# Designing a minibinder for the KH-like domain of Der

The target is the KH-like domain of the GTPase Der from Acidithiobacillus ferrooxidans.

Target sequence: RHFSTAELNRALADVIETHQPPMVGGRRIKLRYCHQGGENPITLVFHGNQLTRLPGTYKRYLESAFRRALHLEAVPLRLVFRQGE

Starting binder: GPEELLADVARLRGEEESPSVRGRALRVLRLGREARRRGEYRAVIRAALRLLHQIDDEAIDDEELVSVVMKLLLRFGAEAD

Backbone model:
């Protein structure tokens, strides 16, 4: 399956509004942008700031929220985090 | 839309040669216009992402600048689809 970048970023905005990333070192971790990076498995690539510091609990929240938004129940889904690019 | 982006560039044009974050934003907007004409959206997306990372890393509190760069990023992301 192919997901448009517009669709993914609408989902990202909703996901963040529901539950913002935490503060680390006095600054909030920023998730700014998402695009699809692959299909086998479906791979979502996230860009922002301080993403290497995201807690595992928040990464699990992201996975669950995107599975629900994209109707990917029981489908392999891979999340990749990049920063400063 | 595109008219808003062009108005933003015209307003900020005097800062384009500056090494400041605003000067870099004006450069990204100008490069975006040229890349759009040539269908080269990914370079602009990368430049916008680098600029947002810098804004975040330097803790620059300029919501208007962030909004302009985010609009450019989302537009070029959608057009790259």
């Amino acid at each position: 399956r192919h997901f448009s970048t517009a669709e993914l970023n609408r989902a990202l905005a909703d996901v963040i509004e529901t539950h913002q990333p935490p503060m680390v070192g006095g600054r909030r971790i920023k998730l700014r942008y998402c695009h699809q990076g692959g299909e086998n498995p479906i791979t979502l690539v996230f860009h922002g700031n301080q993403l290497t510091r995201l807690p595992g609990t928040y990464k699990r929240y992201l996975e669950s929220a995107f599975r629900r938004a994209l109707h990917l129940e029981a489908v392999p889904l891979r999340l990749v985090f990049r920063q400063g690019e | 839309g595109p008219e808003e982006l062009l108005a933003d560039v015209a307003r900020l044009r005097g800062e384009e040669e500056s090494p400041s974050v605003r000067g870099r934003a004006l450069r990204v907007l100008r490069l975006g216009r040229e890349a759009r004409r040539r269908g080269e959206y990914r370079a602009v997306i990368r430049a916008a992402l680098r600029l947002l990372h810098q804004i975040d890393d330097e803790a620059i509190d300029d919501e208007e600048l962030v909004s302009v760069v985010m609009k450019l990023l989302l537009r070029f992301g959608a057009e790259a689809d």

Every structure and every effect on binding described here comes from computation, not from experiment.

## 1. Asp57Asn

What does Asp57Asn, in the binder's third helix, do to binding?

It is predicted to be tolerated, with little change, so the starting design remains the reference, the best design so far. Asp57 forms a salt bridge with target Arg27, whereas the neutral Asn hydrogen-bonds to target Asn49. One polar contact may make up for the other.

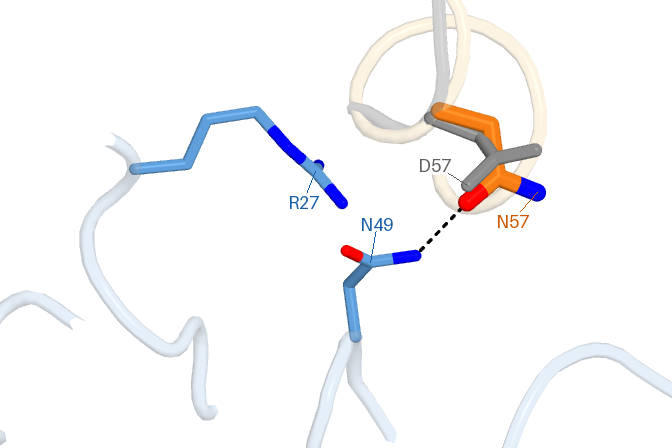
Asp57Asn near target Arg27 and Asn49, with the old side chain in gray, the new one in orange and target residues in blue. Dashes in these pictures mark polar contacts in a single prediction; the text goes by what most predictions agree on, which may be fewer bonds.

## 2. Asp57Glu

How does Asp57Glu fare at the same position?

This swap is predicted to diminish binding greatly and is dropped. Glu keeps the charge that pairs with target Arg27, but the binder can no longer be placed reliably. Since Asn is tolerated, side-chain length seems to matter more here than charge.

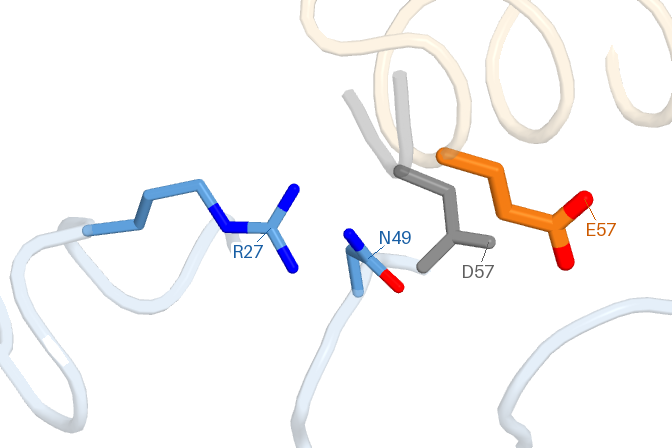
Asp57Glu, shown with target Arg27 and Asn49.

## 3. Asp56Leu

What follows from Asp56Leu, one residue earlier in helix 3?

The binder is predicted to bind far more weakly, and Asp56 stays. Asp forms a salt bridge with target Arg32, rests against target Lys30 and Asn49, and hydrogen-bonds through its backbone to target Arg27. The Leu variant has no dependable binding geometry, plausibly because a hydrocarbon side chain suits this basic patch poorly.

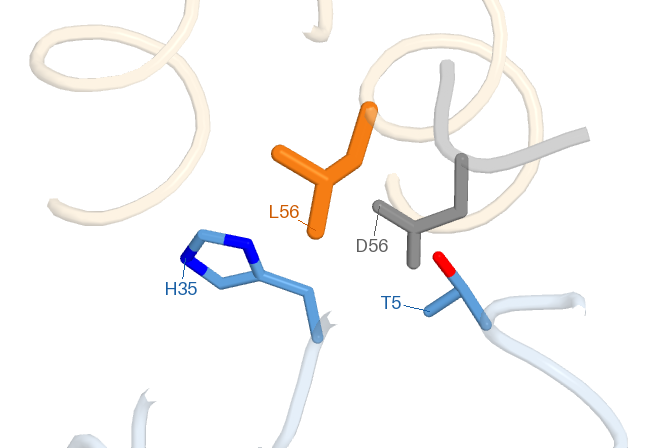
Asp56Leu, with the old binder laid onto the new pose and target Thr5 and His35 drawn.

## 4. His53Asp and Val69Ile

What is the joint effect of His53Asp in helix 3 and Val69Ile in helix 4?

The predicted effect is slightly positive, and both swaps enter the reference. Like His, Asp53 hydrogen-bonds to target Asn49 and lies against target Gly84, though it lacks the hydrogen bond to the Gly84 backbone. Neither Val69 nor Ile69 touches the target consistently. The contacts do not explain the gain, and this step alone cannot credit either swap.

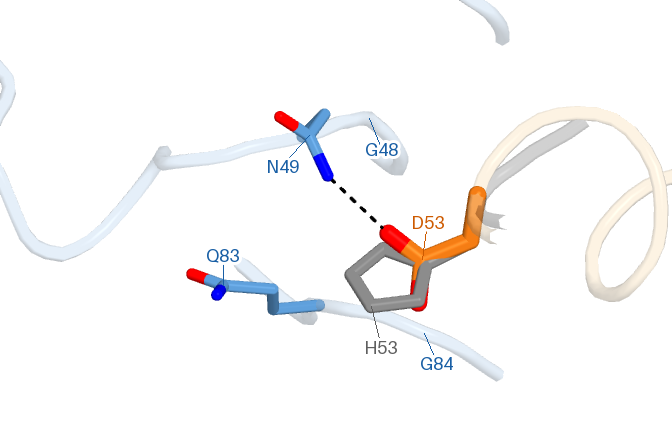
His53Asp beside target Gly48, Asn49, Gln83 and Gly84.

## 5. Leu74Ala

How does the binder respond to Leu74Ala in helix 4?

The swap is predicted to be damaging and is not kept. Leu74 sits against target Asn9 and Tyr33, while the small Ala makes no lasting contact. Elsewhere, binder Leu52 replaces Met70 against target Arg32, and binder Asp81 gains a hydrogen bond to the backbone of target Ala6. These shifts apparently do not repay the lost packing.

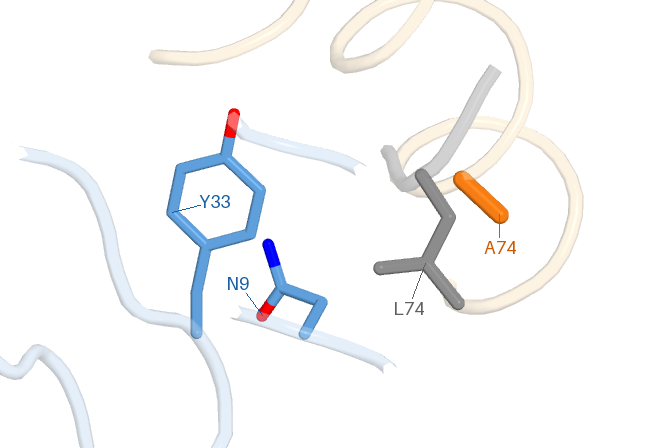
Leu74Ala with target Asn9 and Tyr33.

## 6. Gly32Ala

What comes of Gly32Ala in the binder's second helix?

It is predicted to boost binding slightly and joins the reference. Neither residue has a persistent target contact, so any benefit is probably indirect. Ala favors helices more than Gly does and may steady the fold.

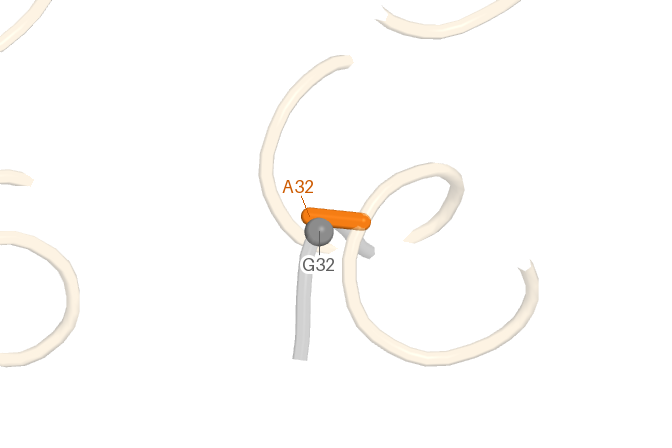
Gly32Ala, with no target residue close enough to draw.

## 7. Glu16Ser

Does Glu16Ser, in helix 1, alter binding?

Predicted binding is about the same, and the reference keeps Glu16. Neither side chain engages the target steadily. At the interface, binder Asp53 trades its packing against target Gly84 for a hydrogen bond to that residue's backbone, seemingly an even exchange.

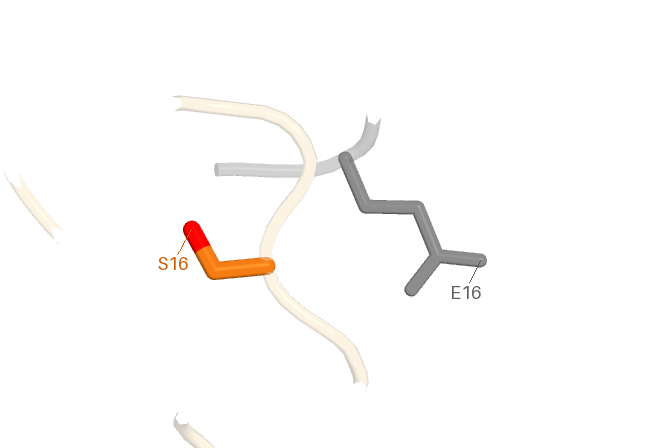
Glu16Ser, with no target residue within drawing range.

## 8. Asp56Glu and Gly77Met

What happens when Asp56Glu in helix 3 is paired with Gly77Met in helix 4?

The pair is predicted to be highly damaging, and neither swap is kept. In the reference, Asp56 pairs with target Arg32 and Gly77 just grazes target Thr5 and Tyr33, but the variant's placement is uncertain. The longer Glu might misplace its charge, or Met might crowd the target. Their effects cannot be separated.

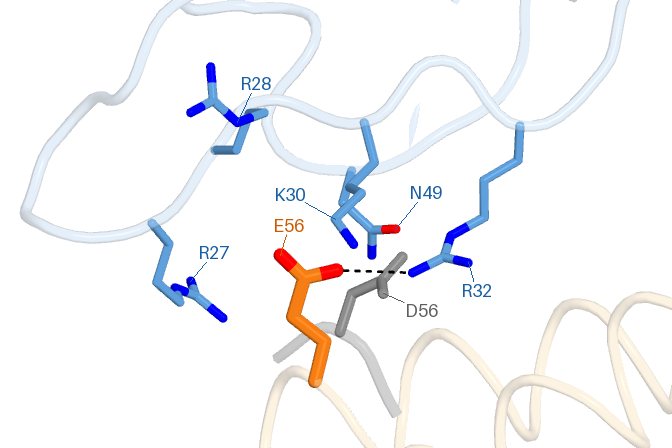
Asp56Glu among target Arg27, Arg28, Lys30, Arg32 and Asn49.

## 9. Met70Gln

How does Met70Gln, in helix 4, compare with the reference?

This variant is predicted to bind more tightly and becomes the reference. Met70 simply leans on target Arg32, whereas Gln hydrogen-bonds to both its backbone and its side chain. An amide can donate and accept hydrogen bonds, which probably makes it the better partner, even though binder Leu74 loses contact with target Tyr33.

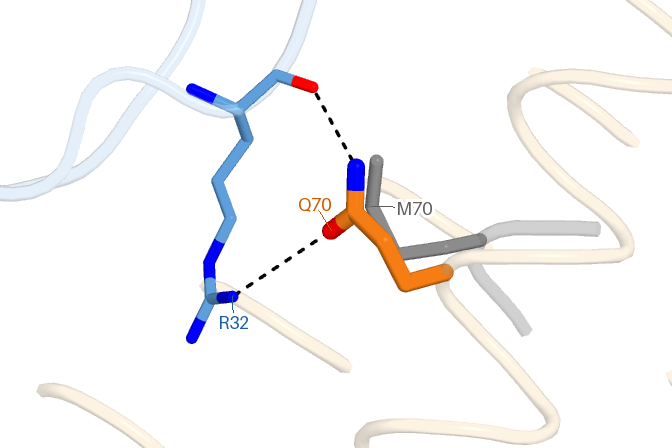
Met70Gln next to target Arg32.

## 10. Pro19Glu

What effect does Pro19Glu have in a binder loop?

The predicted effect is neutral, so Pro19 remains. Neither residue holds a contact with the target, which may be why the added charge and backbone freedom make little difference.

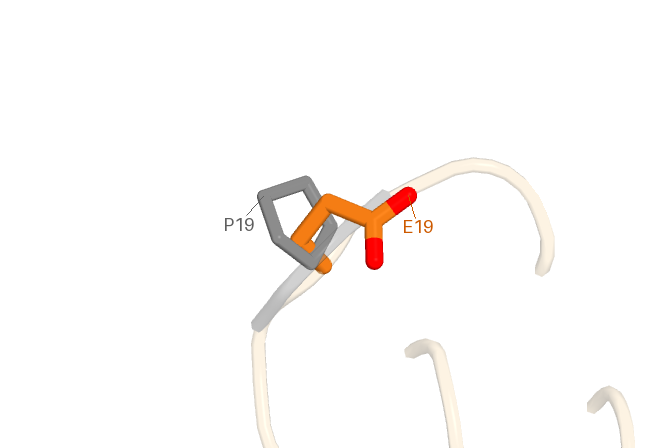
Pro19Glu, with no target residue near enough to show.

## 11. Asp53His

What does Asp53His, a return to the starting residue, do in the current reference?

It is predicted to diminish binding, and Asp53 stays. His keeps the contacts with target Asn49 and Gly84, and adds packing against target Gln83 and a hydrogen bond to the Gly84 backbone. Binder Asp56 gains contact with target Lys30, while binder Leu52 leaves target Arg32.

Because Ile69 is unchanged, this step suggests that Asp53 contributes to the gain in step 4. Its small size or negative charge may count for more than the extra contacts.

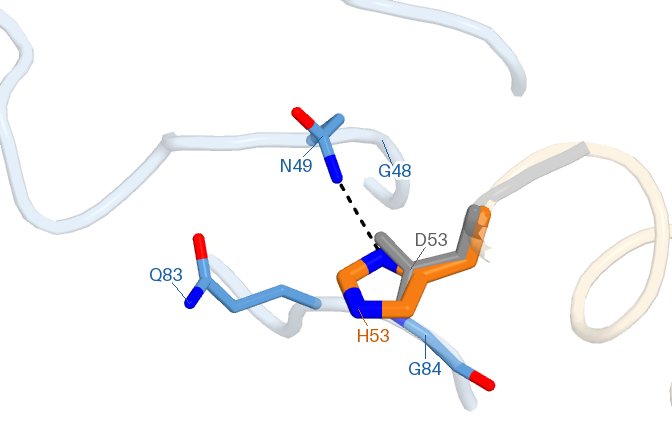
Asp53His with target Gly48, Asn49, Gln83 and Gly84.

## 12. Gln70Glu

How does Gln70Glu, which turns the amide into an acid, affect binding?

The predicted effect is negative, and Gln70 is retained. A salt bridge replaces the hydrogen bonds to target Arg32, while binder Asp56 loses its own bridge to that arginine and trades its backbone hydrogen bond to target Arg27 for a salt bridge. Binder Arg50 gives up its bridge to target Glu85 for a backbone hydrogen bond with target Gly84, and binder Leu73 gains contact with target Arg32. Glu70 may be competing with Asp56 for the same partner.

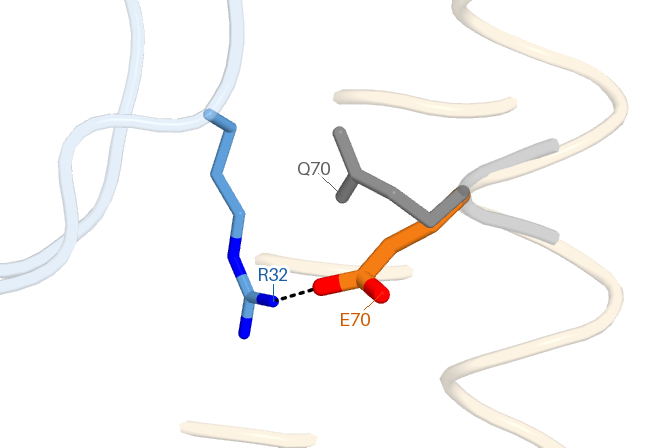
Gln70Glu beside target Arg32.

## 13. Gly77Tyr

What is the result of Gly77Tyr in helix 4?

The variant is predicted to bind much more weakly and is set aside. Gly77 only brushes target Thr5 and Tyr33, and with Tyr no trustworthy arrangement of the complex emerges. There is probably too little room for a large side chain, a reading that also fits Met in step 8.

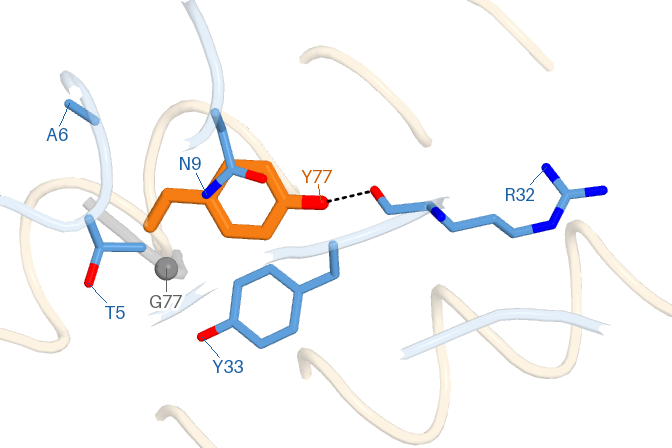
Gly77Tyr among target Thr5, Ala6, Asn9, Arg32 and Tyr33.

## 14. Leu74Gln

Where does Leu74Gln, in the same helix, leave the binder?

It is predicted to be severely damaging, so Leu74 stays. Leu packs against target Asn9, but Gln scarcely reaches target Asn9 or Arg32. The salt bridges from binder Arg50 to target Glu85 and from binder Asp56 to target Arg32 disappear, with Asp56 pairing with target Arg27 instead. Together with Leu74Ala, this suggests a need for both bulk and nonpolar character.

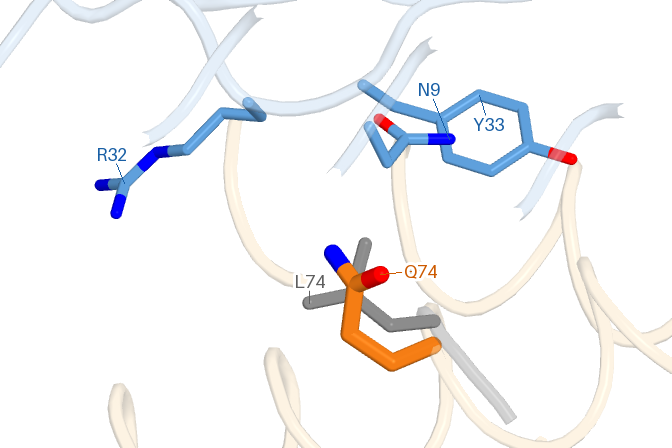
Leu74Gln with target Asn9, Arg32 and Tyr33.

## 15. Asp53Gln

What does Asp53Gln bring to helix 3?

The predicted effect is strongly negative, and the reference stands. Like Asp, Gln hydrogen-bonds to target Asn49 and touches target Gly84. Binder Leu74 regains target Tyr33, and binder Asp81 loses contact with target Ser4. These modest shifts do not explain so large a drop, though the His and Gln results both point to a preference for a short acid.

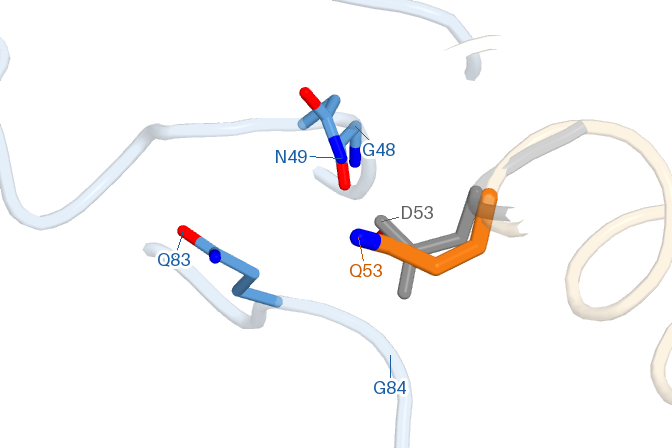
Asp53Gln near target Gly48, Asn49, Gln83 and Gly84.

## What the target wants from a binder

The best design carries His53Asp, Val69Ile, Gly32Ala and Met70Gln. It is predicted to bind far more tightly than the starting binder, with moderate confidence in the modelled interface.

Final binder: GPEELLADVARLRGEEESPSVRGRALRVLRLAREARRRGEYRAVIRAALRLLDQIDDEAIDDEELVSVIQKLLLRFGAEAD

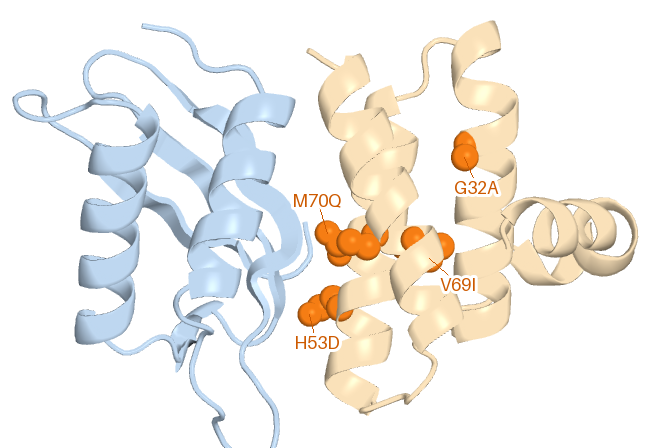
The final complex, with the target in pale blue, the binder in pale orange and side chains that differ from the start as orange spheres.

Binder helices 3 and 4 carry most of the interface. Their nonpolar Ile45, Leu49 and Leu73 cover target Tyr33, while Leu52 meets target Arg32 and Leu74 meets target Asn9. Binder Arg46 and Arg50 pair with target Glu85, and the terminal Asp81 holds target Ser4 and Thr5. Of these binder positions only 74 is varied, and there the predictions favor Leu over a small or polar residue.

Facing target Arg27, Arg32 and Asn49, the predictions favor short polar side chains on the binder: Asp at 53 and 56, and Asp or Asn at 57. They also favor a neutral amide at binder position 70 to hydrogen-bond with target Arg32, Gly at 77, and, slightly, Ala at 32 away from the interface. They argue against longer side chains at 53 and 57, Leu at 56, an acid at 70 and bulk at 77.